Researcher: The target is methylated-DNA--protein-cysteine methyltransferase from Opitutaceae, a DNA repair enzyme, perhaps shown here as one domain. The binder is a nanobody, and both chains are numbered sequentially.

Target sequence: MNTYFCATLSTPCGPFSLCVDATGALVATAFGDTTALHGRLKSCQRLDDNSSVGATEGATSYHLIGDKCRVAPWVEEVRAYFAEERRDFDLPLAAIGSAFQQRVWSALRSIPFGETRSYGDLARALGTAPRAVGRANATNPICLIVPCHRVIGADGSLTGFAFGENIKRQLLEHERSVAMAPARTLAATG

Starting nanobody: QVQLVESGGGLVQAGASLRLSCAASGSSVNGLFPKFGWYRQAPGKQRELVAAIRSALSVTNYADSVKGRFTISRDRAKNMVYLQMNSLKPEDTAVYYCNFWGATLTGVEDSWGQGTQVTVSS

The two are predicted to dock like this:
């Protein structure tokens, strides 16, 4: 039985929910409320075991407890990201997934803020097929922080993001706007 | 392509108020993360930022010389950006420009209006 602590905050892309383990490491995020967060947790646990015998309700045993104080450091980093005060996230992660999923998610974390990569580029780097990268990208338990939104089709298509193309576009436009803003837009900040 | 049209400038006495309006149009205007700003340029001076409003969070910032007197706001339904200018001083005399900055997946947009004159007599 795992205990996870969660909170939901408002963002320009809508409600965003996060949960951490007892150490404060981020386990999952979702665009949505705690129902969406449960969806991510259940989906990720189902995909980390290919055994038909091992897929049990016991493998999804967790308690999700609302606790803003335990999640507050992550809530502040997400707020700062959308407020254009932060580009990177510095707090620990504890993503649950198969060894292959972990390799893909690690590769996602290497994509710089404001940049994108194709599914093909990642597939070549990982020695796998683009479709497998796409599945791992779509099942990323820690969206935004593990930047699955930064992977796009070779033709520029925005498929493969678990929360839809509109939110993916919004995140990419945010990052490009921040990365390319001229210095004059910041001259009068206090 | 974003188009910006300023209005509301004029000649007023010190201590008066004016409200500048910026009508914005174009496909990028309704994005979540545009940056709008009011800038001003007095004769012989460089253009300076007066106030900015950014992101859907409506985060604002102001030049020190106008804090407490000026307020920037946005009406998304009407595609308008406003600058409410209270307690005007002769030092506020300038041409005021509306600016839009936004990014898309394929490019950036940096658009300016034509400017509106504000003159504050002592």

How does the starting design sit?

Modeller: Its three CDRs and part of its framework cover target helices and nearby loops. In CDR1, Phe33 lies against target Pro12, Phe82, Gln170 and His174, while Lys35 forms a salt bridge with Glu84. Arg54 in CDR2 also pairs with Glu84. In CDR3, Trp101 reaches Met180, Ala181 and Pro182, Leu105 touches Leu158, Arg169 and Leu172, and Asp110 pairs with Arg184. Every structure here, and every effect on binding, is computed; none has been measured.

Researcher: Step 1 combines K35S and W101F. What is at stake?

Modeller: Lys35 holds its salt bridge with Glu84. Trp101 contacts Met180, Ala181 and Pro182, and its side chain hydrogen-bonds to the backbone of Ser177. The pair is computed to be unfavorable, so the starting design remains the running best. The new contacts can't be read reliably. Serine has no charge to offer Glu84 and phenylalanine can't hydrogen-bond through its side chain, which may contribute, but the two effects can't be separated.

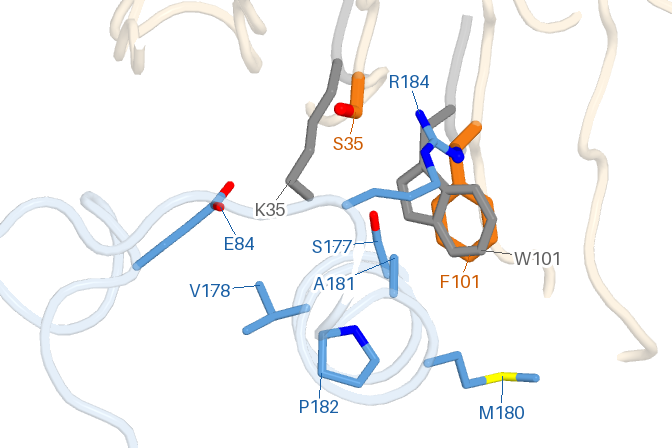
K35S and W101F, old side chains gray and new ones orange, near target residues in blue including Glu84, Ser177, Met180 and Pro182. Only one of the repeated predictions is pictured each time, with dashes for its possible hydrogen bonds; only those that persist from model to model count as bonds in the text.

Researcher: Step 2 pairs F33L with R54T.

Modeller: Phe33 sits among Pro12, Phe82, Gln170 and His174. Arg54 pairs with Glu84 and hydrogen-bonds to the backbone of Ala83. Predicted affinity is lower with both mutations, and neither is kept. The variant's placement is too uncertain to list contacts. Losing an aromatic ring and a positive charge together is a plausible cause, with the blame unassigned.

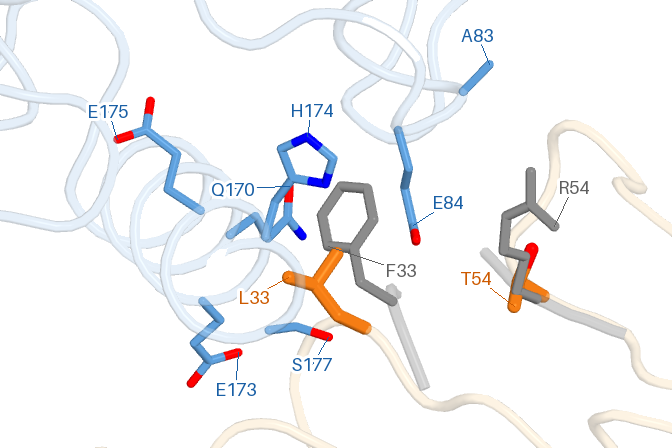
F33L and R54T, laid onto the earlier design's pose, near target Ala83, Glu84, Gln170 and His174.

Researcher: Step 3 is G31R, in CDR1. Does Gly31 touch anything?

Modeller: Nothing consistently. The mutation is expected to enhance affinity, and Arg31 is carried forward. It forms a salt bridge with target Glu173, the likely reason for the gain, although it also sits near Arg169, which carries the same charge.

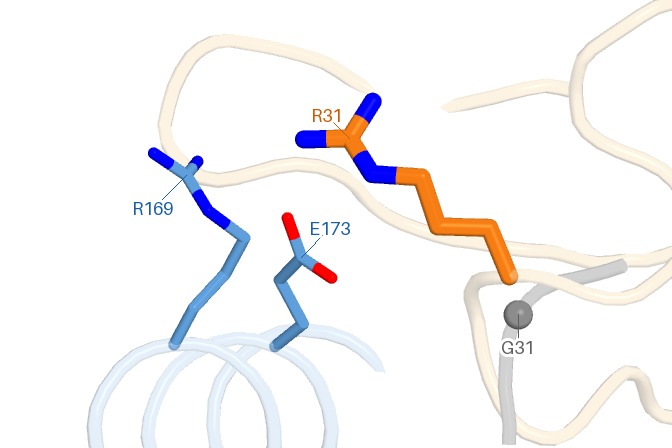
G31R beside target Arg169 and Glu173.

Researcher: Step 4 joins L32T in CDR1 to G102L in CDR3.

Modeller: In the running best, neither Leu32 nor Gly102 has a lasting contact with the target. Together the mutations are computed to be favorable, and both stay. Thr32 now rests against Pro12 and Gln170 and hydrogen-bonds to Gln170; Leu102 still has no steady contact. The polar threonine may suit Gln170, but leucine's share is unknown.

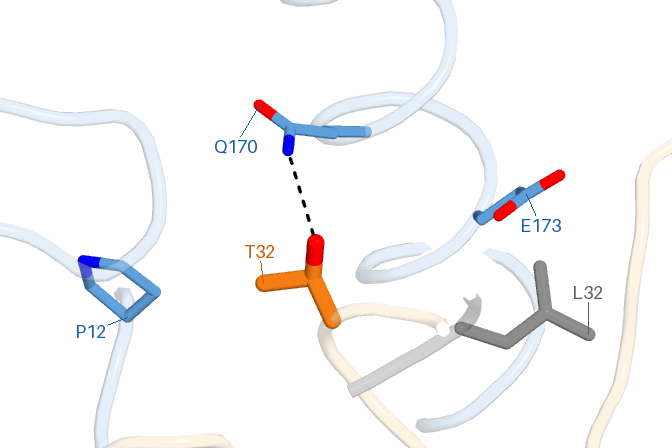
L32T near target Pro12, Gln170 and Glu173.

Researcher: Step 5 is K35R alone. Both side chains are positive, so what does Lys35 do now?

Modeller: It keeps the salt bridge with Glu84 and also touches Ala181. With arginine, predicted affinity is much lower, so Lys35 stays. Arg35 finds no steady partner, and Tyr39 and Trp112 lose their contacts with Arg184. The missing salt bridge probably matters: the charge is the same, but here it isn't paired.

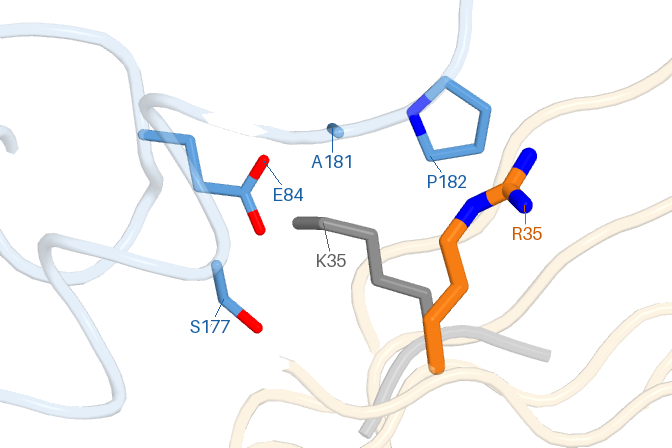
K35R near target Glu84, Ser177, Ala181 and Pro182.

Researcher: Step 6 is F33H.

Modeller: Phe33 now touches Cys13 as well as Pro12, Phe82, Gln170 and His174. Histidine is expected to reduce affinity sharply, and Phe33 is retained. No trustworthy contacts emerge for His33. It is aromatic but smaller and more polar, perhaps a poor match for a site that includes Pro12 and Phe82.

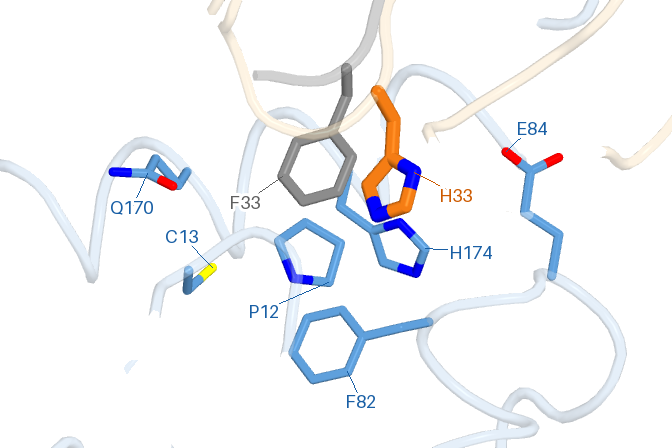
F33H near target Pro12, Cys13, Phe82, Gln170 and His174.

Researcher: Step 7 puts K35R together with T104Y.

Modeller: Lys35 has its salt bridge with Glu84, and Thr104, in CDR3, hydrogen-bonds through its backbone to Arg176. The combination is computed to be unfavorable and is dropped. The nanobody settles differently: Arg35 lies against Pro182 instead of pairing with Glu84, while Tyr104 keeps only the backbone bond. The unpaired Arg35 is a likely weakness, though tyrosine's own effect is hidden.

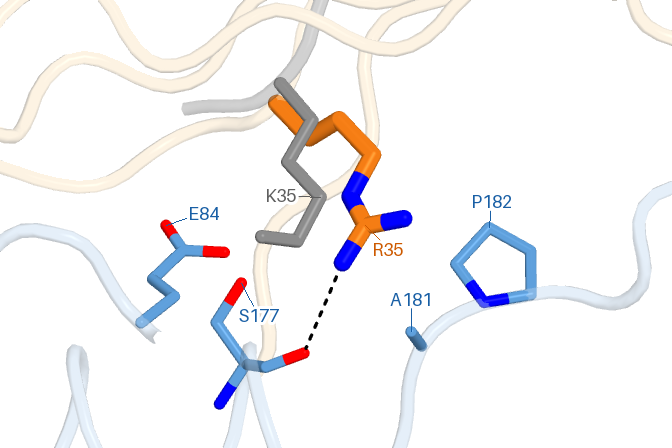
K35R, from the pair with T104Y, near target Glu84, Ser177, Ala181 and Pro182.

Researcher: Step 8 is G107R, also in CDR3.

Modeller: Gly107 makes only marginal contact with Arg176. The mutation is computed to be neutral, so the running best doesn't change. Arg107 gains no lasting contact of its own. Elsewhere, Arg54 picks up a hydrogen bond to His174 and Leu49 loses touch with Ala187; these contacts don't settle why the balance is even.

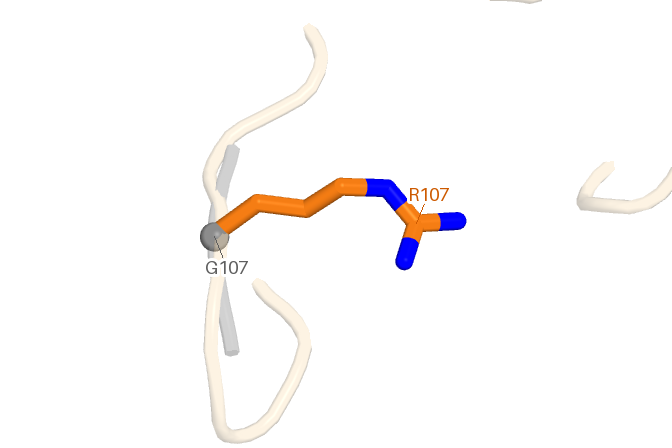
G107R, with no target residue close enough to be drawn.

Researcher: Step 9 is T104Y with G107R.

Modeller: The starting points are Thr104's backbone hydrogen bond to Arg176 and Gly107's faint contact with the same residue. Predicted affinity is much higher, and both mutations are carried forward. After a shift in pose, Tyr104 lies across Arg169, Leu172 and Glu173, and the Leu105 backbone now bonds to Arg176. Tyrosine's broad aromatic surface is a reasonable explanation. Arg107 merely sits near the like-charged Arg169, but its share isn't isolated.

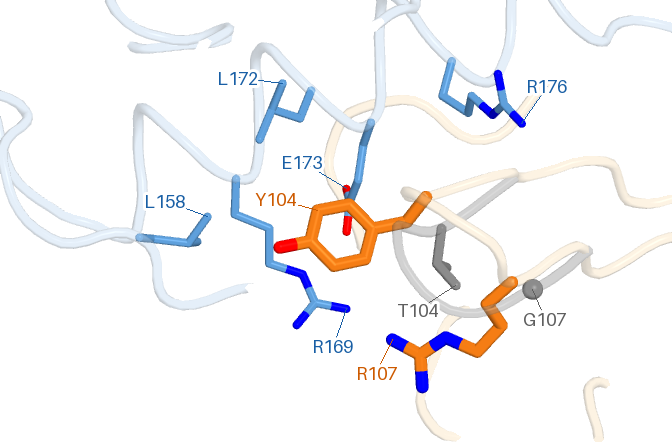
T104Y and G107R near target Leu158, Arg169, Leu172, Glu173 and Arg176.

Researcher: Step 10 is K35R, now on this new running best.

Modeller: Lys35 still pairs with Glu84. This time arginine is expected to enhance affinity, and Arg35 is kept. It preserves the salt bridge, unlike in steps 5 and 7, which may be why the same mutation fares differently. Ala56 does lose its contact with Pro12.

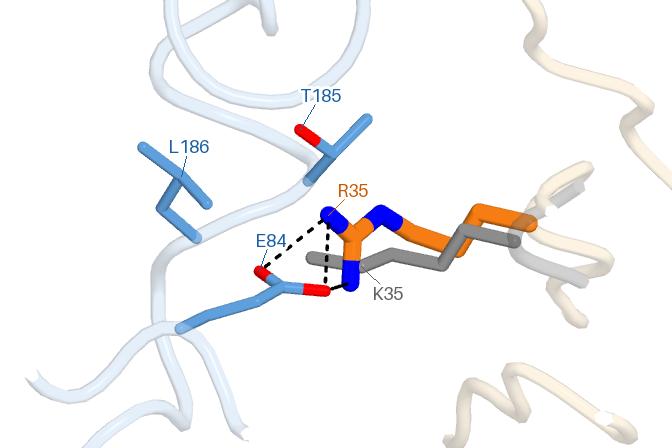
K35R in the updated design, near target Glu84, Thr185 and Leu186.

Researcher: Step 11 is Y104T, returning one position to threonine.

Modeller: Tyr104 covers Arg169, Leu172 and Glu173. Its removal is computed to be strongly unfavorable, so tyrosine stays. Thr104 has only a backbone hydrogen bond to Arg176, the pose moves, and Arg35 loses its salt bridge with Glu84. The smaller side chain probably gives up useful surface, and in this background Tyr104 clearly matters to the prediction.

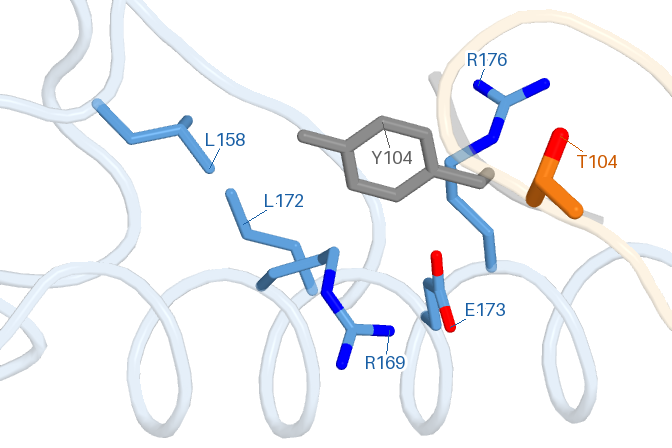
Y104T near target Leu158, Arg169, Leu172, Glu173 and Arg176.

Researcher: Step 12 is F33W, a larger aromatic.

Modeller: Phe33 still sits among Pro12, Cys13, Phe82, Gln170 and His174. With tryptophan, predicted affinity is far lower, and Phe33 remains. Trp33 keeps most of those contacts, adds Glu173 and hydrogen-bonds to the backbone of Gln170. Yet the pose shifts, and Arg31 no longer lies against Arg169. Tryptophan's extra bulk may be what the site can't absorb; a longer contact list doesn't rescue it.

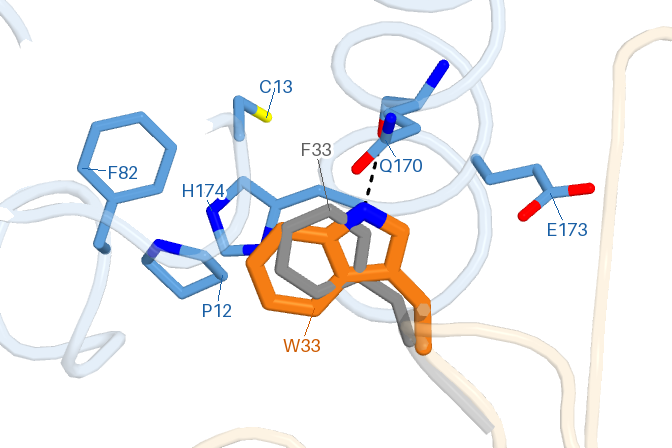
F33W near target Pro12, Phe82, Gln170, Glu173 and His174.

Researcher: Step 13 combines F33P and A103I.

Modeller: Phe33 has the contacts just described. Ala103, in CDR3, touches Arg176 and bonds through its backbone to Ser177. The pair is expected to reduce affinity greatly and isn't adopted. Its interface can't be modelled with confidence. Proline removes the aromatic ring, a probable cost, but isoleucine's effect can't be told apart.

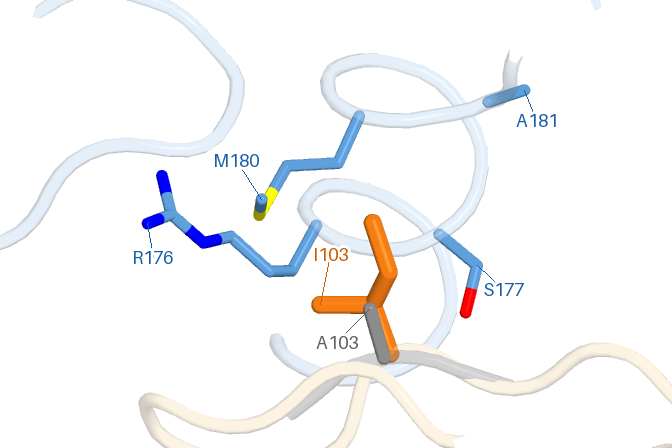
A103I, laid onto the earlier design's pose, near target Arg176, Ser177, Met180 and Ala181.

Researcher: Step 14 is D110P, near the end of CDR3.

Modeller: Asp110 forms a salt bridge with target Arg184. Proline is computed to be highly unfavorable, and Asp110 stays. The new arrangement is unclear, but an uncharged proline can't replace that salt bridge, which likely explains part of the loss.

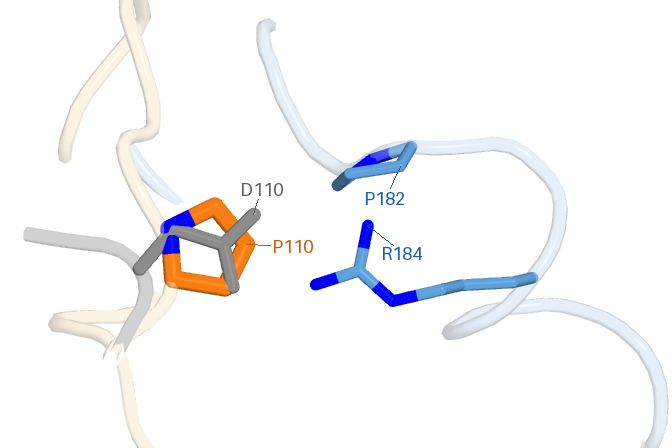
D110P, laid onto the earlier design's pose, near target Pro182 and Arg184.

Researcher: Step 15 is W101Y.

Modeller: Trp101 touches Met180, Ala181 and Pro182, with its side chain bonded to the backbone of Ser177. Predicted affinity drops steeply with tyrosine, so Trp101 is retained. Tyr101 still reaches Ser177, Met180 and Ala181, and its hydrogen bond moves to the backbone of Met180, but contact with Pro182 disappears. The smaller ring system may fill this area less well.

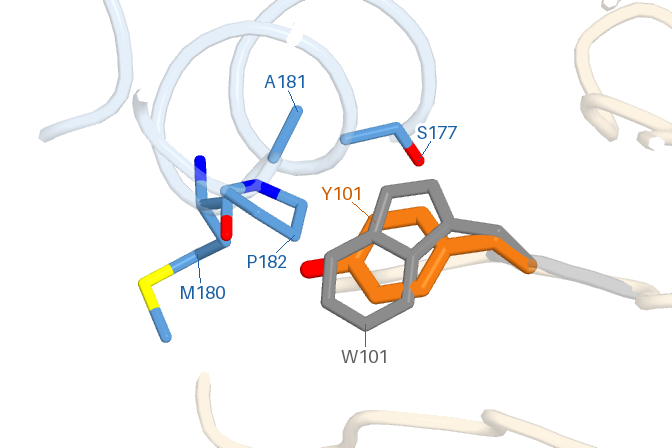
W101Y near target Ser177, Met180, Ala181 and Pro182.

Researcher: Step 16 changes CDR2 twice, R54L and L57V.

Modeller: Arg54 pairs with Glu84 and hydrogen-bonds to His174; Leu57 rests against Pro12 and Phe82. Together the mutations are expected to reduce affinity, and neither is taken up. Leu54 still touches Glu84 but has no charge to pair with it, a likely cost. Val57 keeps both of Leu57's contacts, though its effect isn't isolated.

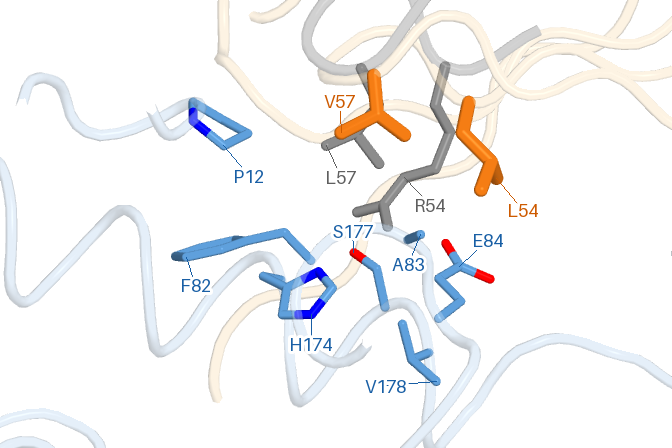
R54L and L57V near target Pro12, Phe82, Glu84 and His174.

Researcher: Step 17 is R31F.

Modeller: Arg31 has its salt bridge with Glu173 and lies along Arg169 despite the shared charge. Phenylalanine is computed to be very unfavorable, and Arg31 stays. Phe31 touches Glu173 but can't form a salt bridge with it, the probable reason. Thr32 also loses Pro12, and Leu105 loses Ile152.

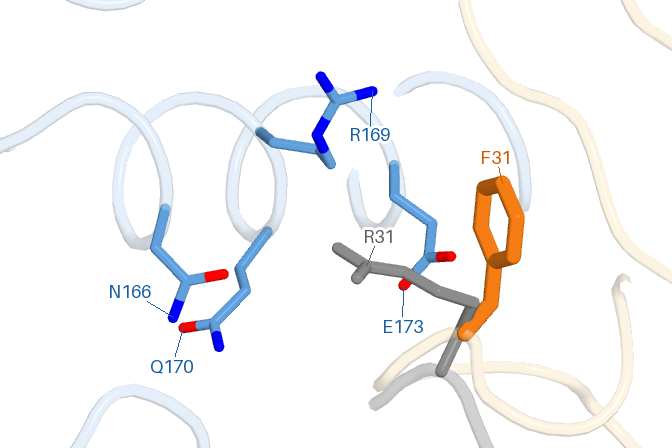
R31F near target Asn166, Arg169, Gln170 and Glu173.

Researcher: No steps remain. Which design stands?

Modeller: The step 10 design is the overall best, with predicted affinity far above the start. It carries G31R, L32T, K35R, G102L, T104Y and G107R.

Final nanobody: QVQLVESGGGLVQAGASLRLSCAASGSSVNRTFPRFGWYRQAPGKQRELVAAIRSALSVTNYADSVKGRFTISRDRAKNMVYLQMNSLKPEDTAVYYCNFWLAYLTRVEDSWGQGTQVTVSS

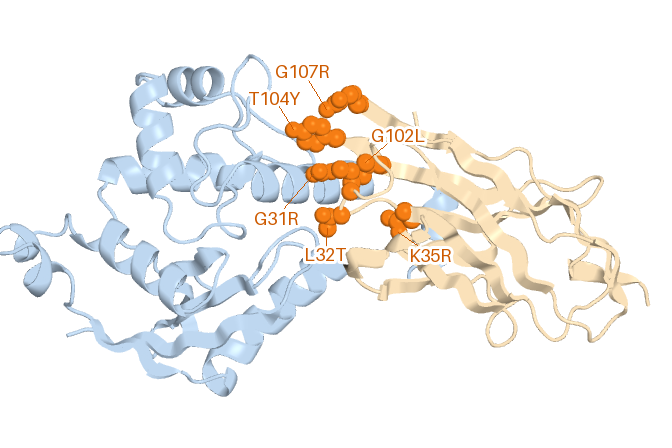
The whole final complex, target pale blue and nanobody pale orange, with the changed side chains as orange spheres.

Researcher: What does this target want from a binder?

Modeller: The predictions favor positive charge facing its acidic residues: Arg31 toward Glu173, and Arg35 toward Glu84. At 35, what counts seems to be whether the salt bridge survives, since arginine fares badly where it is lost. Arg54 probably helps at Glu84 too, but it was only changed alongside other residues. Asp110 supplies the opposite charge for Arg184.

Position 33 favors phenylalanine: histidine and tryptophan each fare much worse alone, and leucine and proline fail in pairs. Position 101 favors tryptophan over tyrosine, and probably over phenylalanine. Tyr104 offers broad aromatic contact across Arg169, Leu172 and Glu173, and threonine there is much weaker in the later design. Thr32 may suit Gln170, though it arrived with Leu102.

What to avoid is removing a paired charge, or resizing the aromatics at 33 and 101. Contact counts alone are a poor guide, as F33W shows. Arg107 is neutral by itself, and its value beside Tyr104 remains open. Whether the final design truly binds is unknown.